# Mutating a minibinder against a Pseudonocardiaceae nitroreductase

The target, a nitroreductase from Pseudonocardiaceae: MTSFEQMTPRERNAHMIERIRGGEHAPYQEGRHVLRVLSAPGRVTGEPRPWPIAVTQVDGRHYVAAPNRRRDWVRNLLAAGRCSVERDEQPDRRATLVEGDEAAAAVATYLAALGRPSTLWPFPSDAPVERIRRHTAEIAVFRLEPIGGAACAN

The starting binder, 68 residues long: QPSSEDEALFKMLLEALKESEDAEEYFRQLKSMYDSSFMADFLDYMFQNSTDIKDQELFLELLEIYDD

Predicted starting complex, target first:
């Protein structure tokens, strides 16, 4: 039995992963976010690496974001270009790193919906989109688009 | 497993943190005052007492601060 302190960050996140897997599966809502478990292959091992994260919906599109690009899931997702979303109607997703106004809008939407300050970001939580836009090369924002869920086109 | 005295302290700290104007800054101040073992036990307490999405989102962000 491992104490919480002795766990790796991955092991500590596993508690939240279990909570999300066993909890209510809230539907996506425009301008809001939900907690999901995503998975992508580890960039070193190739083994599936699940992580818990908020998925934000903007204009019917789904986004995940990080305040910096050093997080393991960011590096894994950059390397893989794809992920799965557990319990989703369209679980297999292409992950596209976005910048500019699209990235800024996604982050602004997430922070507005959060309902409290988040100090992890390189700008205030109430920063206007224009200011967030200046940081889009520093942060990471991925658009998650369904892969192969459409009718066969052959 | 926390003692009853530790649990009472954690409860008081969690209430204060959630009532603060900036929960993340409050957590950083605690991190500067207490050792890693205490902060890990506090995070575990928070997890066991998190029931809604806002608490869960806060927990995830505080994990990031703890692991910094």
């Amino acid at each position: 039995m491992t104490s919480f302190e002795q766990m790796t960050p991955r092991e500590r996140n596993a508690h939240m992963i279990e909570r999300i897997r066993g909890g209510e599966h809230a539907p996506y809502q425009e301008g809001r976010h939900v907690l999901r478990v995503l998975s992508a292959p580890g960039r070193v091992t190739g083994e599936p690496r699940p992580w818990p994260i908020a998925v934000t919906q903007v204009d019917g599109r789904h986004y995940v974001a990080a305040p910096n690009r050093r997080r393991d899931w960011v590096r894994n997702l950059l390397a893989a270009g794809r992920c799965s979303v557990e319990r989703d109607e369209q679980p297999d997703r292409r992950a596209t790193l976005v910048e500019g106004d699209e990235a800024a809008a996604a982050v602004a939407t997430y922070l507005a919906a959060l309902g409290r300050p988040s100090t992890l970001w390189p700008f205030p939580s109430d920063a206007p989109v224009e200011r967030i836009r200046r940081h889009t090369a520093e942060i990471a924002v991925f658009r998650l688009e369904p892969i192969g869920g459409a009718a066969c086109a052959n | 497993q926390p003692s009853s005295e530790d649990e009472a302290l954690f409860k008081m700290l969690l209430e204060a943190l959630k009532e603060s104007e900036d929960a993340e800054e409050y957590f950083r101040q605690l991190k500067s005052m207490y050792d890693s073992s205490f902060m890990a036990d506090f995070l575990d307490y928070m997890f066991q007492n998190s029931t809604d999405i806002k608490d869960q989102e806060l927990f995830l962000e505080l994990l990031e601060i703890y692991d910094d």

On the target, the site includes a helical face bearing F4, E5, P9, R12, H15, M16 and R19, strand residues H33, L35 and P52, and loops carrying R71 and R116 through L120. The binder lays helix 3 against the helical face and runs helix 4 across the site, while helix 2 reaches the R116 loop.

Every structure and binding effect here is computed, not measured, and may be mistaken. Each design mutates the incumbent, the best binder so far, and is compared with it. The starting binder is the first incumbent.

1. E57→G, in helix 4, weakens the modelled interaction. The binder's glutamate hydrogen-bonds to target H33 and lies against H33, L35 and L114. Glycine has no side chain to do either job and tends to loosen helices, which may be why the mutant cannot be placed reliably on the target.

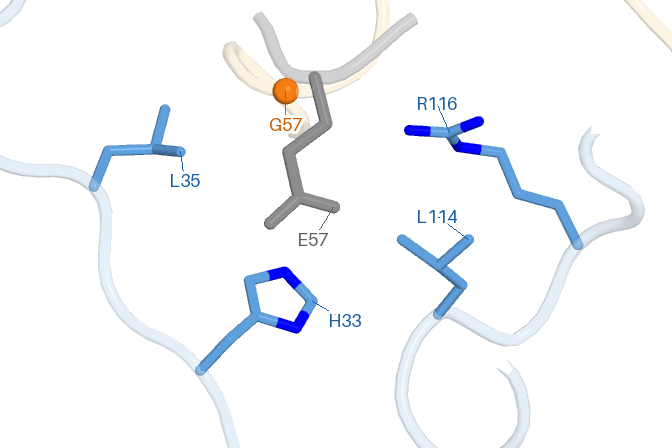
E57→G beside target H33, L35, L114 and R116, with the old side chain in gray, the new one in orange and target residues in blue. These views use one predicted model apiece and draw its polar contacts as dashes; some don't hold up in repeat predictions, and the text doesn't count them.

2. F59→Y, also in helix 4, is predicted to be neutral. Either ring rests on target M16, so the added hydroxyl seems to be tolerated. Elsewhere, binder I53 picks up target H33 and V34 and binder Y66 reaches target F4, while hydrogen bonds to target E5 and S118 drop out. The incumbent stays.

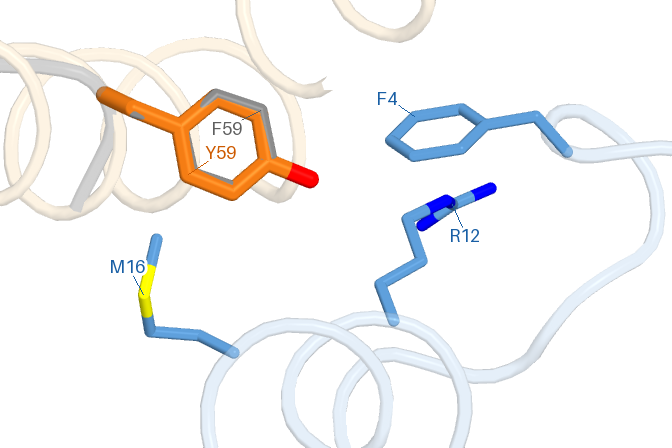
F59→Y with target F4, R12 and M16.

3. With L58→V in helix 4, predicted affinity falls. Valine still touches target R116, as leucine does, but binder E61 loses its salt bridge to that arginine, and binder E24 and E57 no longer pack against target T119 and L114, respectively. The longer leucine may hold R116 where its neighbors can use it.

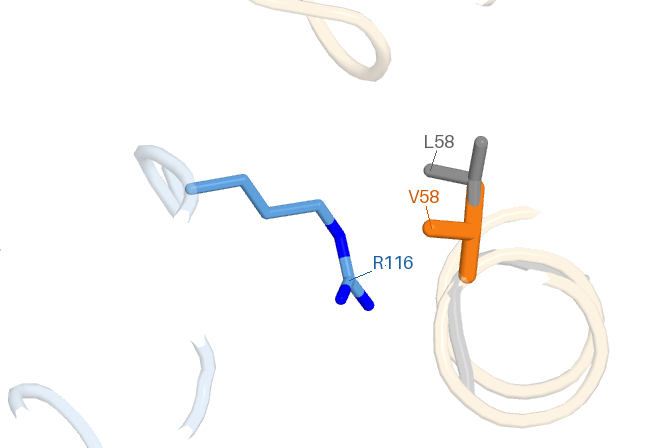
L58→V next to target R116.

4. E61→D/E64→Y/I65→P is predicted to be strongly deleterious. In the incumbent's helix 4, E61 pairs with target R116 and hydrogen-bonds to Y110 and S118, E64 pairs with target R71, and I65 covers target L120. The mutations shorten one acid, remove another and put a proline in the helix. Any of these could explain why no dependable complex emerges.

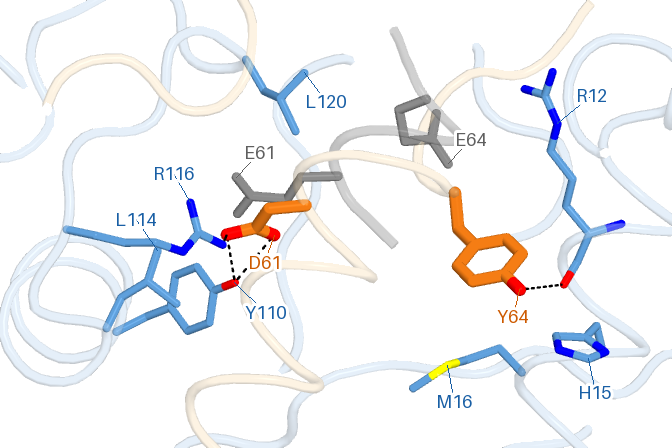
E61→D and E64→Y among target residues including Y110, R116 and L120.

5. The modelled interaction gets much weaker with E57→S/L58→V/Y66→F, all in helix 4, and the binding mode becomes uncertain. Serine is probably too short to replace the glutamate against target H33, L35 and L114, and L58→V is already unfavorable alone. Binder Y66 sits against target R12, but the effect of removing its hydroxyl cannot be separated from the rest.

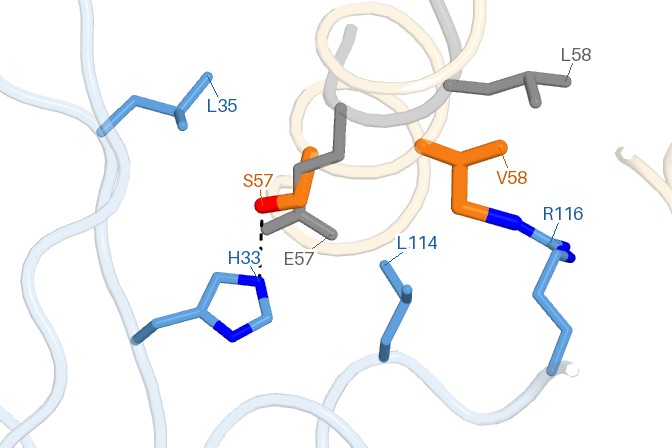
E57→S and L58→V facing target H33, L35, L114 and R116.

6. D44→N, in helix 3, leaves predicted affinity essentially unchanged. The amide lies against target F4 just as the acid does, and binder I53 gains a contact with target V34. The negative charge at position 44 appears dispensable, as might be expected beside an uncharged aromatic ring. The mutation is not kept.

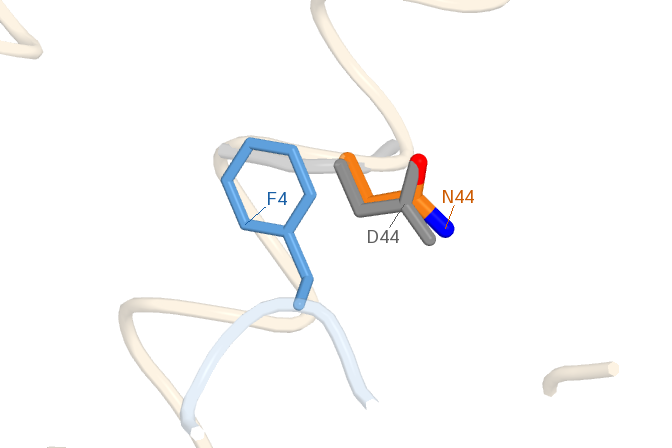
D44→N beside target F4.

7. F47→N, in helix 3, is predicted to be neutral. The phenylalanine spreads over target H15, M16 and R19, whereas asparagine keeps only the backbone hydrogen bond to R19. Small shifts occur elsewhere, including the loss of binder S37's bond to target E5. The contacts do not explain why giving up so much packing costs so little, but the ring seems optional. The incumbent stands.

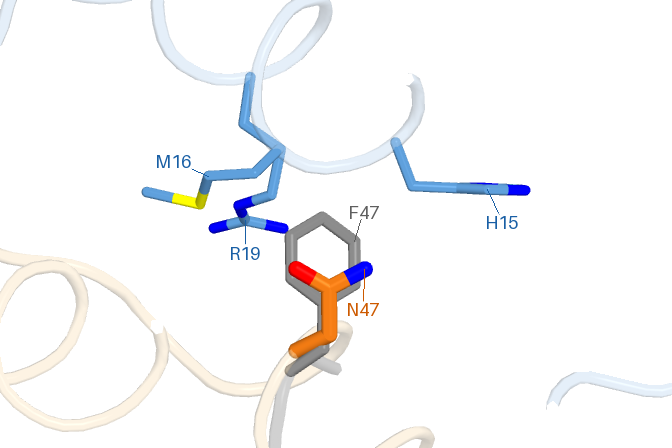
F47→N with target H15, M16 and R19.

8. Predicted affinity falls sharply with L60→F. This leucine, in helix 4, nestles against target M16 and P52. Phenylalanine is also hydrophobic, but it is larger and more rigid, and the mutant has no convincing docked arrangement. The likely reading is that this spot selects for shape as well as nonpolar character.

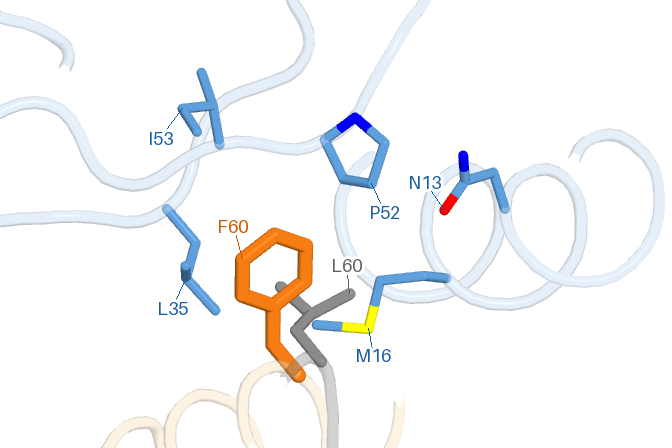
L60→F amid target N13, M16, L35, P52 and I53.

9. L43→Q/F59→V/L63→Q makes the modelled interaction far weaker. Binder L43 in helix 3 and L63 in helix 4 both contact target F4, with L63 also meeting R12 and N13, and binder F59 rests on target M16. Two polar amides and a smaller valine plausibly erode this hydrophobic patch, although the resulting complex is too uncertain to show which matters most.

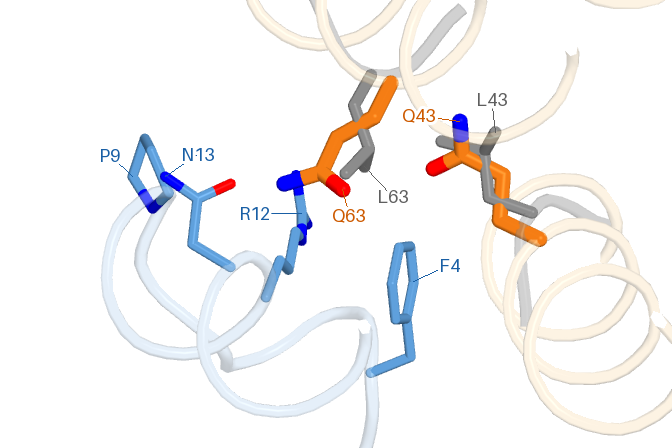
L63→Q and L43→Q around target F4, P9, R12 and N13.

10. E21→I/S37→F/I53→T is predicted to be deleterious. In the incumbent, loop residue E21 only grazes target P117, S37 in helix 3 bonds to target E5 through its backbone, and I53 in helix 4 leans on target L35. Threonine offers that leucine less nonpolar surface, and phenylalanine adds considerable bulk at 37. With no reliable model of the complex, the cause stays open.

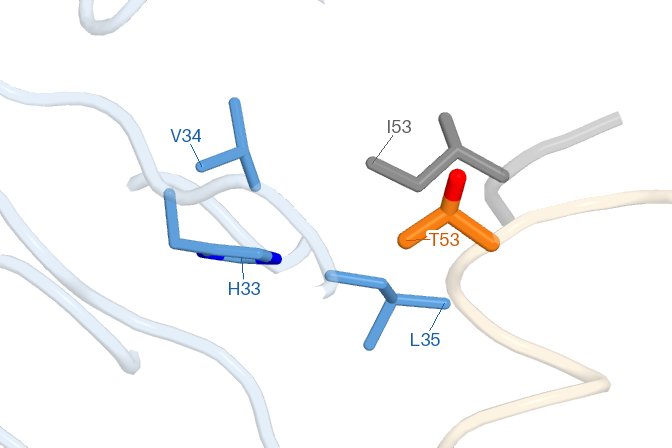
I53→T near target H33, V34 and L35.

11. E24→D/L43→A/E64→S brings a large fall in predicted affinity and leaves the binder's placement in doubt. Binder E24, in helix 2, forms a salt bridge with target R116 and hydrogen-bonds to both the side chain and backbone of T119, a network that the shorter aspartate may not span. Meanwhile, alanine offers less to target F4, and serine has no charge to pair with target R71.

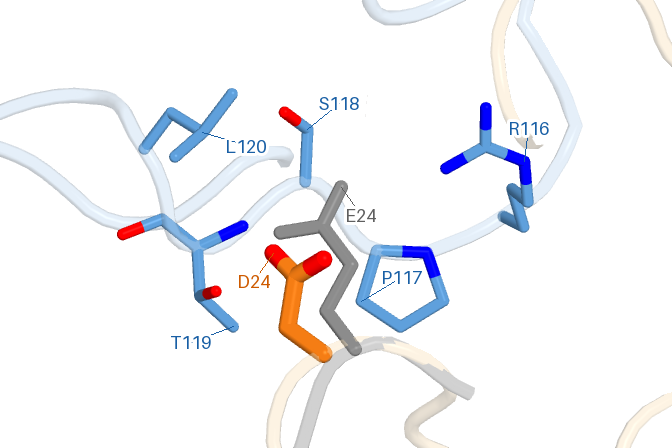
E24→D, laid onto the incumbent's pose, beside target residues R116 through L120.

12. E64→G alone is predicted to be strongly deleterious. The glutamate in helix 4 lies along target R71 and forms a salt bridge with it; without that side chain, no trustworthy complex is found. The lost charge pair is a natural suspect, though glycine may also destabilize this end of the helix.

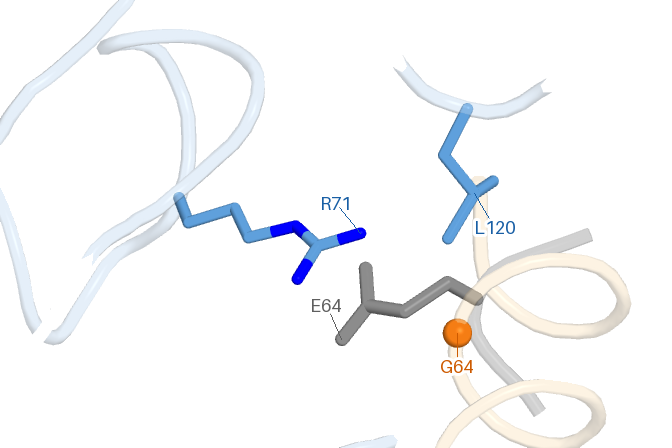
E64→G with target R71 and L120.

13. The modelled interaction gets weaker with L43→Y in helix 3. Leucine sits against target F4, and although an aromatic partner for that ring sounds reasonable, the tyrosine mutant cannot be docked with any assurance. Position 43 may call for a medium-sized aliphatic side chain, with little room for a ring and its hydroxyl.

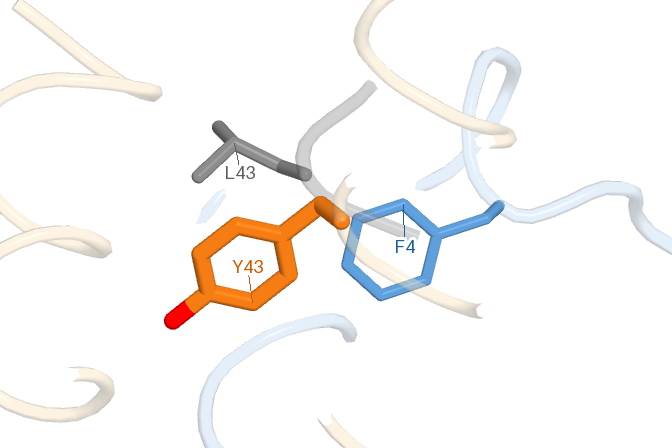
L43→Y next to target F4.

14. Predicted affinity falls with R28→E/D44→I/D67→N. Binder R28, in helix 2, hydrogen-bonds to target T119, D44 touches target F4, and D67, at the end of helix 4, contacts target P9 and pairs with R12. Reversing the charge at 28 or neutralizing 67 could disrupt those polar links. The mutant's position is unresolved, and the isoleucine's own effect is unknown.

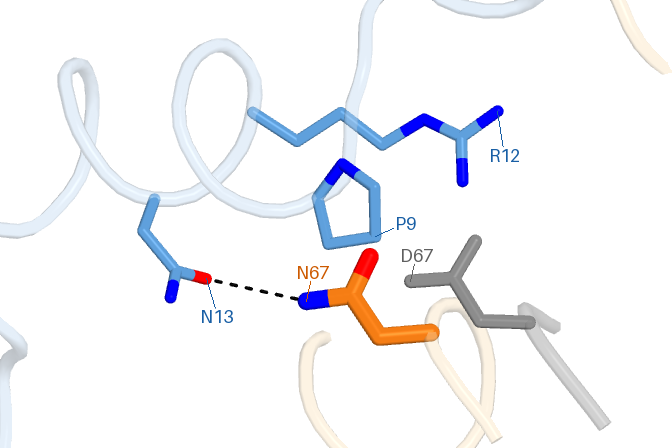
D67→N near target P9, R12 and N13.

15. D22→S/L43→F/L60→E is predicted to be highly deleterious, with no settled binding mode. Binder D22, in a loop, only skims target P117 and T119. The other mutations put a ring in place of the leucine beside target F4 and an acid in place of the leucine against target M16 and P52. Burying a charge there is probably costly, but it is not tested alone.

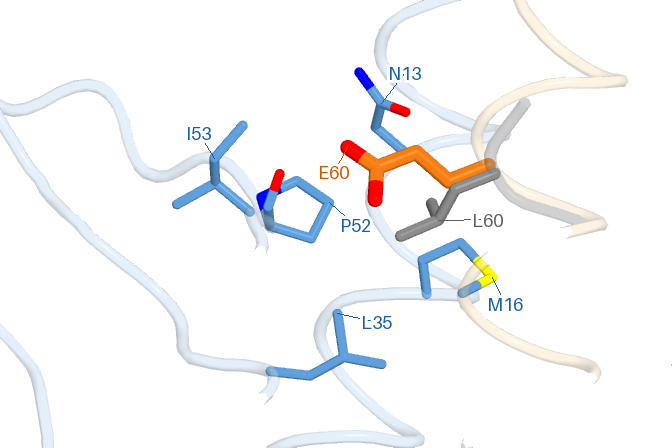
L60→E surrounded by target N13, M16, L35, P52 and I53.

16. With E61→Y/E64→L/Y66→R in helix 4, the modelled interaction gets much weaker. The binder gives up the acids that pair with target R116 and R71, and gains an arginine where tyrosine lay against target R12. Such a positive shift is likely a poor match for an arginine-rich site, though the uncertain complex cannot confirm this.

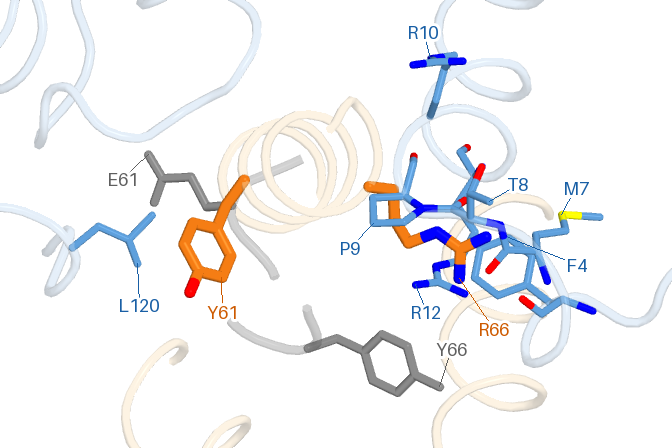
E61→Y and Y66→R, laid onto the incumbent's pose, with target residues including F4, R12 and L120.

17. With D22→N, predicted affinity rises sharply. In the loop before helix 2, aspartate makes only glancing contact with target P117 and T119, whereas asparagine settles against P117. Binder E64 loses its packing on target R71 but keeps the salt bridge. A neutral amide may be easier to bury against proline than a charged carboxylate, although so modest a contact change hardly explains the size of the gain. This design becomes the incumbent.

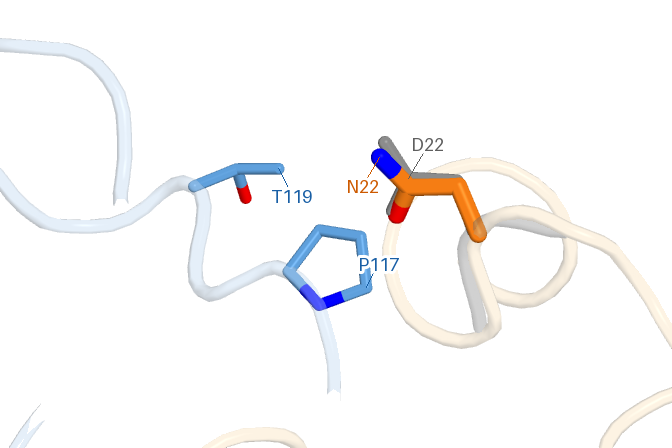
D22→N beside target P117 and T119.

18. D44→L/F47→I/Y66→F, added to the N22 incumbent, is predicted to be beneficial. In helix 3, L44 keeps target F4 and also reaches H15, while I47 retains target H15, M16 and the backbone bond to R19 but no longer packs on R19. In helix 4, F66 stays against target R12. Binder Q48 adds a backbone hydrogen bond to R19, and binder E64 again lies along R71. Broader nonpolar coverage of the helical face may be responsible, but no single mutation can take the credit. All three are kept.

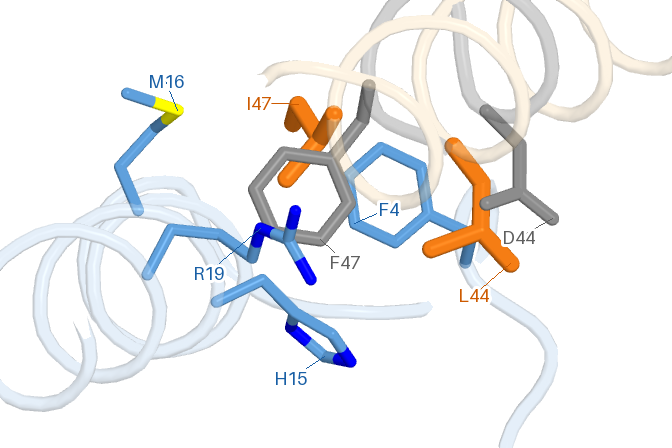
F47→I and D44→L against target F4, H15, M16 and R19.

The best design overall carries D22→N/D44→L/F47→I/Y66→F. Its interface is modelled with confidence, and its predicted affinity is far above that of the starting binder.

Its sequence: QPSSEDEALFKMLLEALKESENAEEYFRQLKSMYDSSFMADFLLYMIQNSTDIKDQELFLELLEIFDD

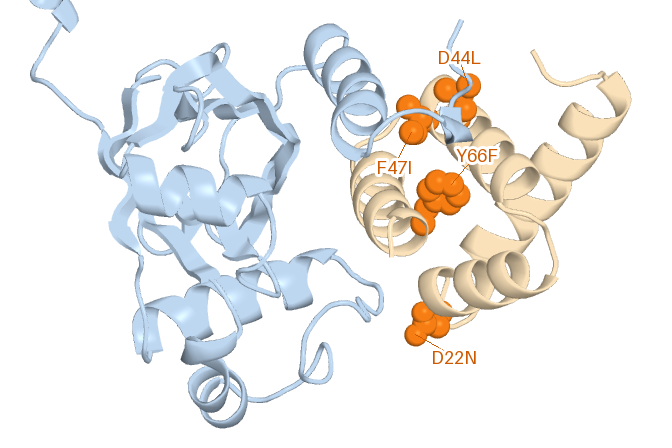
The whole final complex, with the target in pale blue, the binder in pale orange and the side chains that differ from the start as orange spheres.

For this target, the predictions favor a binder with a well-fitted hydrophobic center and acids that reach the surrounding arginines. The center uses leucine at binder position 60 against target M16 and P52, leucine at 58 beside target R116, and leucines at 43 and 63, which flank target F4 in the starting complex. Among the polar positions, binder E57 serves target H33, E64 serves R71, E24 and E61 serve R116, and D67 serves R12. Single mutations support keeping binder L43, E57, L58, L60 and E64; the evidence for the others comes from contacts and combined changes.

Next to target P117, the predictions strongly prefer asparagine to aspartate at binder position 22. They also favor L44, I47 and F66 as a set along the target's helical face. Positions 44, 47 and 59 look comparatively forgiving, since each accepts a single substitution with little predicted effect.

The changes to avoid, on these predictions, are aromatic rings at binder positions 43 and 60, valine at 58, and glycine at 57 or 64. Combinations that make the central leucines polar, shorten or remove the arginine-facing acids, or put proline in helix 4 are also expected to weaken binding.